# Single-residue swaps in a minibinder against an HTH iclR-type domain-containing protein

The starting design was a 94-residue helical minibinder, modelled against an HTH iclR-type domain-containing protein, of which the sequence below may be a single domain. All structures and outcomes described here were computed, and the verdicts on binding express the predicted quality of the interface, with no experiment behind them.

Target sequence: MGRKKGFDERKIGKIVSVLAANPDGAWVRQIAKQAGYSPPTITHYVEGILAPLVEDTSLGTGKPLLRVIRLKPFVLEKLQEGKDLRHIMKILRLVGKIQ

Starting design: SIEELREELELIRKLIKIIEEGLRNGDDEKALNKIFKALKEFAKKKPSEFVDEILQVMQESLYAPDEELLKKIFKQLKKSYPDVAREIEEELSQ

The binder met the target mainly through helices 2 and 3, the following loop and the start of helix 4. Binder Phe36, Leu55, Met58 and Leu62 covered a hydrophobic surface that included target Trp27, Leu59, Leu66 and Val68. To one side, binder Asp52 hydrogen-bonded to the target loop at Thr61. To the other, target Arg29 was held by the backbone of binder Leu62 and Ala64 and by a salt bridge with binder Asp66. This design served as the first lead.

## Leu69→Met

The Leu69→Met swap in binder helix 4 was computed to be unfavorable. Leucine had rested against target Trp27 and Arg29, and methionine reached the same residues, so the contacts did not explain the decline.

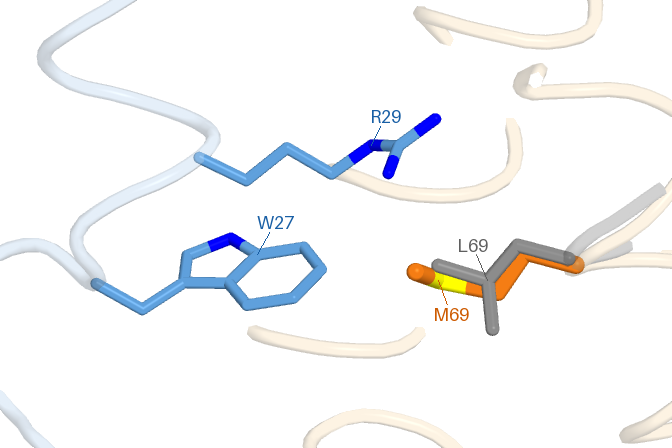
Leu69→Met, with the old side chain in gray, the new one in orange, and target Trp27 and Arg29 in blue. Each close-up shows one of several predicted models, with close polar atoms joined by dashes; the description keeps to bonds found in a majority of the models.

## Asp52→Trp

For Asp52→Trp, in helix 3, the predicted effect was negative. Aspartate had lain against target Gly60, Thr61 and Leu65, with hydrogen bonds to both the backbone and the side chain of Thr61. The mutant could not be placed reliably on the target. An indole cannot accept hydrogen bonds as a carboxylate does, and its bulk may also have crowded the loop.

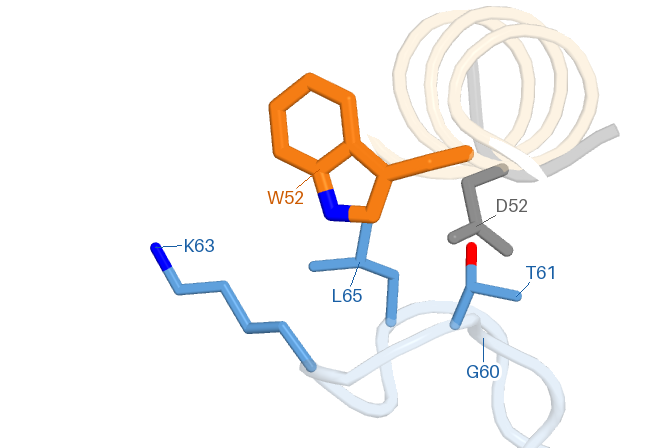
Asp52→Trp beside target Gly60, Thr61, Lys63 and Leu65.

## Met58→Phe

Met58→Phe, further along helix 3, had a negative predicted effect. Methionine had contacted target Trp27 and Leu66, whereas the mutant's binding position was uncertain. Both side chains are hydrophobic, which pointed to shape: a rigid ring may not settle where a flexible chain can.

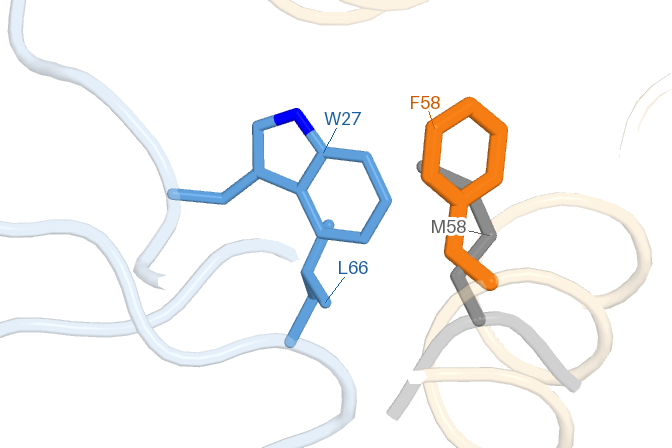
Met58→Phe with target Trp27 and Leu66.

## Phe36→Gly

In helix 2, Phe36→Gly was computed to be strongly unfavorable. The phenyl ring had spanned target Ala26, Trp27, Leu66 and Val68, and without it no dependable model of the complex emerged. Glycine probably left this hydrophobic patch uncovered and may also have loosened the helix.

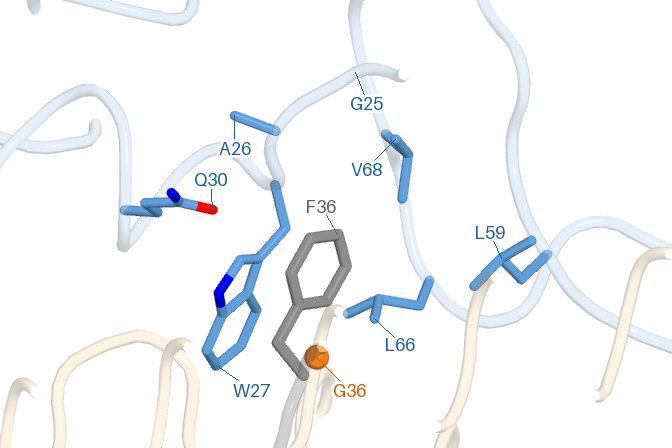
Phe36→Gly among target residues including Ala26, Trp27, Leu66 and Val68.

## Leu32→Tyr

The predicted effect of Leu32→Tyr, one turn earlier in helix 2, was strongly negative. Leucine had leaned against target Arg29, and the mutant had no well-defined placement. The longer, stiffer tyrosine may have disturbed an arginine that several other binder residues also engaged.

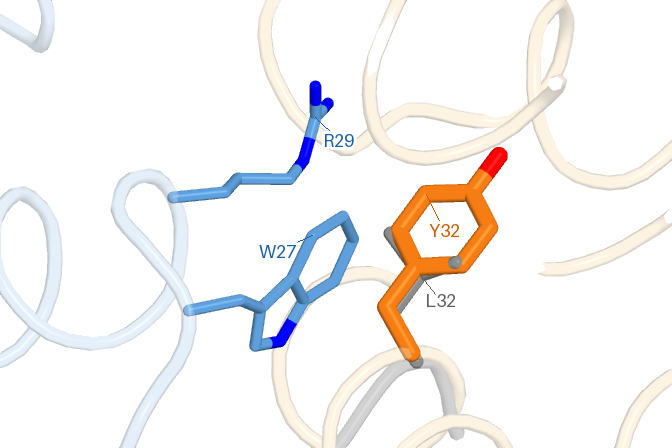
Leu32→Tyr, laid onto the earlier design's pose, near target Trp27 and Arg29.

## Phe36→His

Phe36→His also had a large negative predicted effect. No trustworthy arrangement replaced the phenylalanine's contacts with target Ala26, Trp27, Leu66 and Val68. Histidine is aromatic but smaller and more polar, which suggested that the patch needed a broad hydrophobic face as well as a ring.

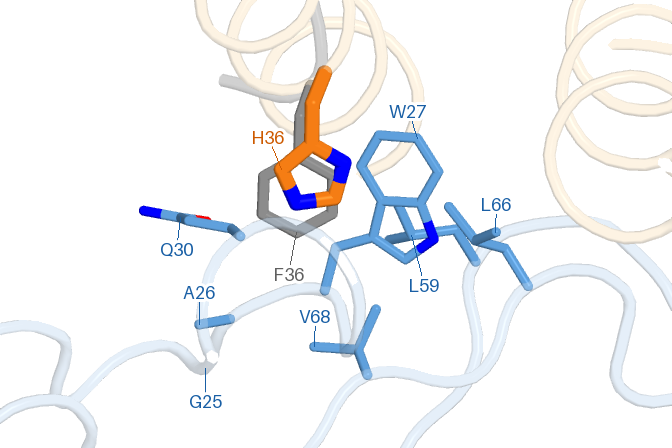
Phe36→His facing target residues including Ala26, Trp27, Leu66 and Val68.

## Ala43→Ser

Ala43→Ser, late in helix 2, was computed to be highly unfavorable. Alanine had only grazed target Leu59, yet the mutant could not be positioned with confidence. So slight a contact did not account for the result, although serine's polarity and lower helix propensity may have affected the binder's own fold.

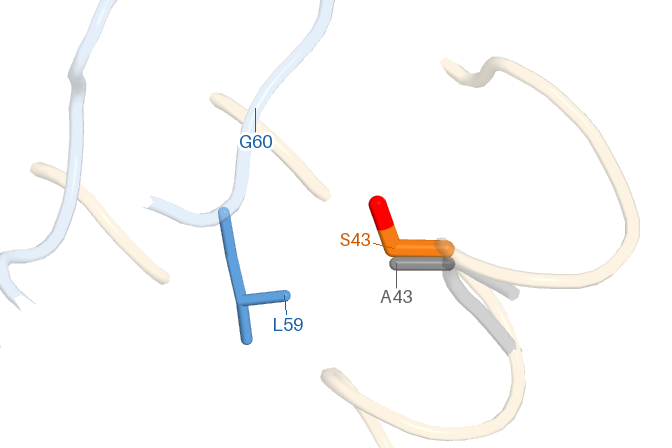
Ala43→Ser, superimposed on the earlier design's pose, with target Leu59 and Gly60.

## Leu69→Tyr

With Leu69→Tyr, the predicted effect was strongly negative. Leucine had sat against target Trp27 and Arg29, while the tyrosine mutant gave no reliable complex. Together with the milder setback from methionine, this suggested a space suited to compact, branched leucine and especially ill suited to a large ring.

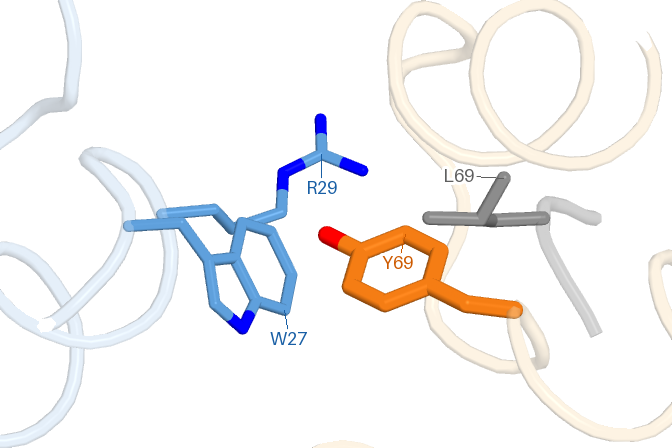
Leu69→Tyr next to target Trp27 and Arg29.

## Phe36→Trp

Phe36→Trp was computed to be roughly neutral. Tryptophan kept the contacts with target Ala26, Trp27, Leu66 and Val68, reached Leu59 and Gln30 as well, and hydrogen-bonded to Gln30. Set beside glycine and histidine, it implied that the site needed a large hydrophobic aromatic. The added contacts brought no clear predicted gain, and phenylalanine stayed.

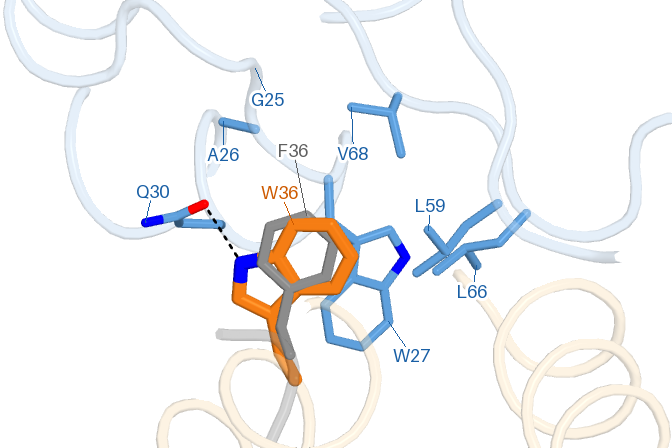
Phe36→Trp amid target residues including Trp27, Gln30, Leu59, Leu66 and Val68.

## Gln59→Val

A large negative predicted effect followed Gln59→Val in helix 3. Glutamine had lain along target Leu65 and Leu66 and hydrogen-bonded to the backbone of Arg67; the mutant's placement was doubtful. Valine's short, nonpolar side chain cannot bond to a strand backbone, and its β-branching suits helices poorly. Either property could have contributed.

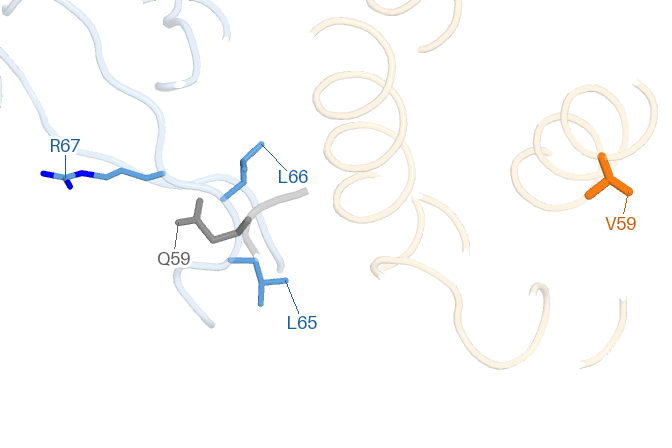
Gln59→Val, overlaid on the earlier design's pose, with target Leu65, Leu66 and Arg67.

## Pro65→Thr

Pro65→Thr, in the loop before helix 4, left the prediction essentially unchanged. Proline had made only marginal contact with target Arg29, whereas threonine hydrogen-bonded to it through its own backbone. Elsewhere, binder Lys40 and Lys44 lost their salt bridges with target Asp24, and binder Leu62 lost contact with target Trp27. The gain and losses may have offset each other, and the swap was not kept.

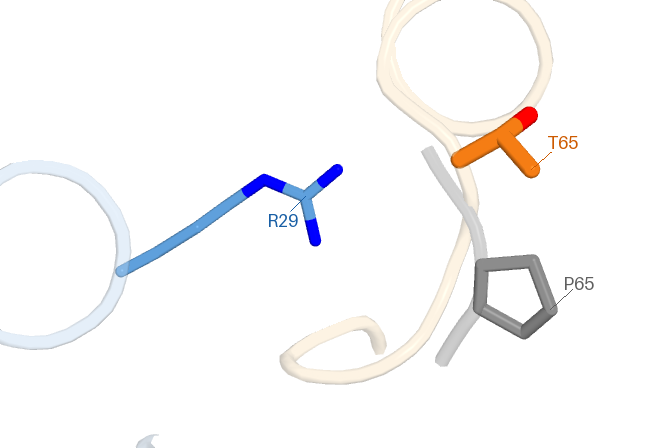
Pro65→Thr beside target Arg29.

## Ala64→Ser

The predicted effect of Ala64→Ser, in the same loop, was about neutral. Serine preserved alanine's hydrogen bond to target Arg29, although binder Leu62 no longer touched target Trp27. That bond came from the binder's backbone, which probably explained why another small side chain was tolerated. The current lead remained the starting design.

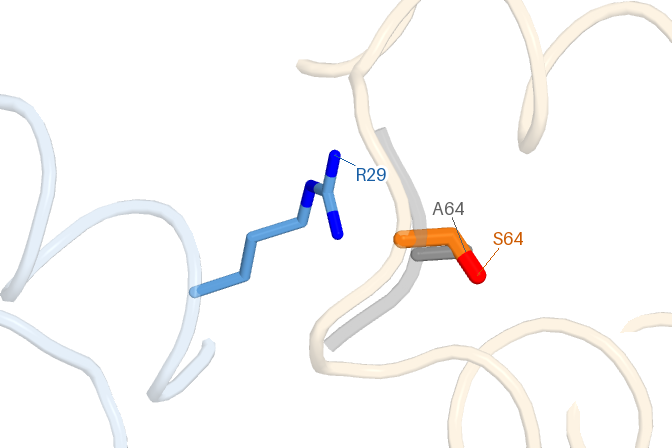
Ala64→Ser with target Arg29.

## Met58→Val

Met58→Val was computed to be unfavorable. Methionine had bridged target Trp27 and Leu66, and the mutant found no convincing position. Valine may have been too short to do the same. Since phenylalanine had also fared poorly, the site appeared to favor reach combined with flexibility.

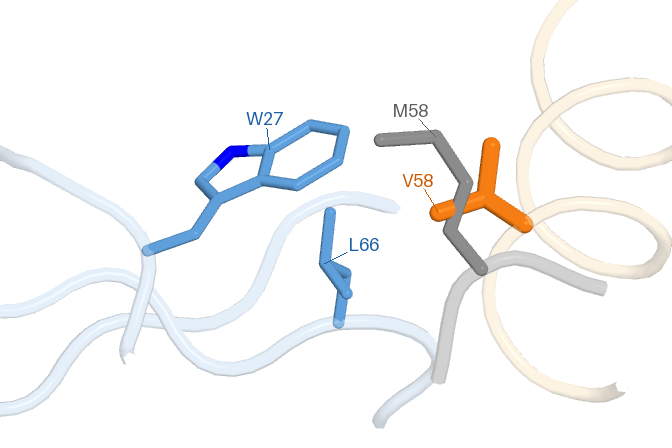
Met58→Val near target Trp27 and Leu66.

## Gln59→His

For Gln59→His, the predicted effect was positive. Where glutamine had touched target Leu65 and Leu66 and bonded to the Arg67 backbone, histidine rested on Leu65 and hydrogen-bonded to that residue's backbone. Taken with the valine result, this suggested that the position needed a polar group able to reach the target strand.

The interface also shifted elsewhere. Binder Asn33 gained a hydrogen bond to target Trp27 and contact with Gln30, and binder Lys40 bonded to the backbone of target Asp24. Binder Lys44 lost its salt bridge with Asp24, and binder Leu62 lost its packing against target Val28 and Arg29. The benefit may therefore have come partly from this wider adjustment. The mutant became the current lead.

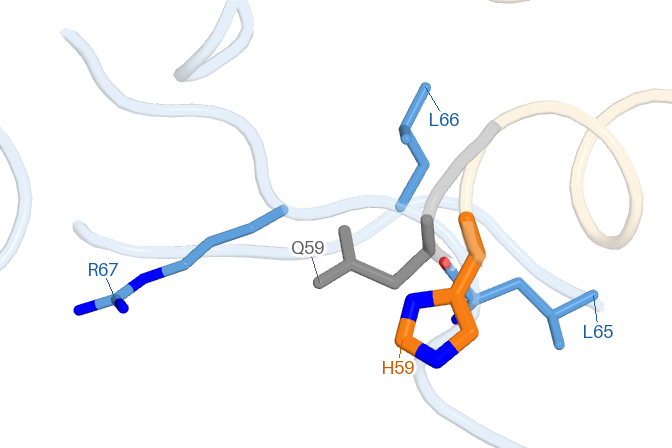
Gln59→His alongside target Leu65, Leu66 and Arg67.

## Asp66→Tyr

Asp66→Tyr, made in helix 4 of the His59 lead, was computed to be strongly unfavorable. Aspartate had formed salt bridges with target Arg29 and Lys33, and the mutant could not be modelled securely on the target. Replacing a small anion with a bulky neutral ring probably deprived this basic patch of its counter-charge.

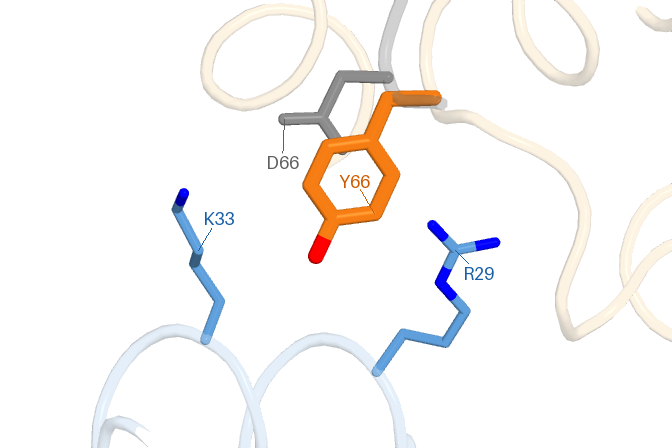
Asp66→Tyr opposite target Arg29 and Lys33.

## Lys40→Val

Lys40→Val, in helix 2, was computed to be favorable. In the current lead, lysine had hydrogen-bonded to the backbone of target Asp24 and touched Leu59; valine instead lay against target Val68. New contacts joined binder Leu32, Phe36 and Tyr63 to target Trp27, Gly25 and Arg29, respectively, while binder Leu69 lost contact with Arg29.

A compact nonpolar side chain plausibly extended the hydrophobic cluster around binder Phe36 and let the helix seat better. The swap was carried forward with His59 as the current lead.

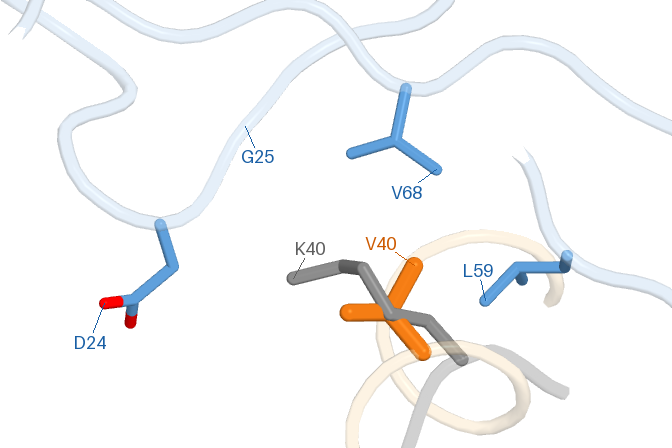
Lys40→Val with target Asp24, Gly25, Leu59 and Val68.

## Gln56→Lys

Gln56→Lys, in helix 3, made no appreciable difference to the prediction. Glutamine had only brushed target Lys63 and Leu65, and lysine made fuller contact with Leu65. The position seemed peripheral to the interface, and the current lead kept its glutamine.

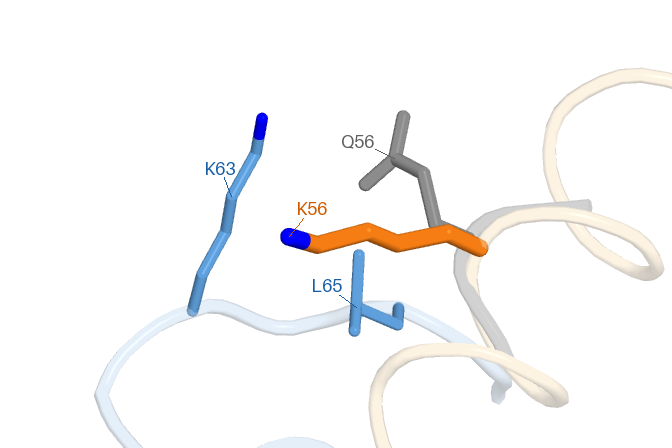
Gln56→Lys near target Lys63 and Leu65.

## Lys40→Val/Gln59→His

The best design overall carried Lys40→Val/Gln59→His. Relative to the start, the combined predicted effect was strongly positive, and the interface was modelled with confidence.

Final design: SIEELREELELIRKLIKIIEEGLRNGDDEKALNKIFKALVEFAKKKPSEFVDEILQVMHESLYAPDEELLKKIFKQLKKSYPDVAREIEEELSQ

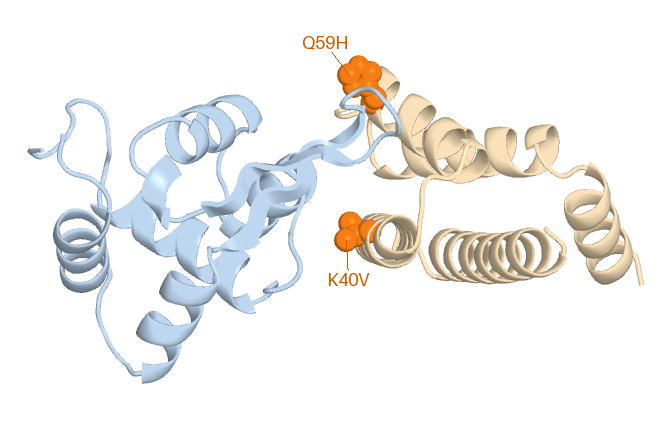
The whole final complex, with the target in pale blue, the binder in pale orange and the Lys40→Val/Gln59→His side chains as orange spheres.

## What the predictions favored

The predictions favored a closely fitted hydrophobic cover over target Trp27, Leu66 and Val68. On the binder, this meant a large aromatic at position 36 (phenylalanine or tryptophan), flexible methionine at 58, compact valine at 40, and leucines at 32 and 69.

Polar anchors flanked that cover. Binder Asp52 engaged target Thr61, binder His59 bonded to the backbone of target Leu65, and binder Asp66 paired with target Arg29 and Lys33, while the binder backbone at 62 and 64 also held Arg29. Binder positions 56, 64 and 65 tolerated the swaps tried without clear benefit.

The predictions disfavored glycine or histidine at binder position 36, aromatic rings at 32, 58 or 69, methionine at 69, valine at 58 or 59, serine at 43, and bulky neutral replacements for either anchoring aspartate. Extra contacts alone did not ensure a gain: the favored side chains appeared to match the shape and polarity of the target surface they faced.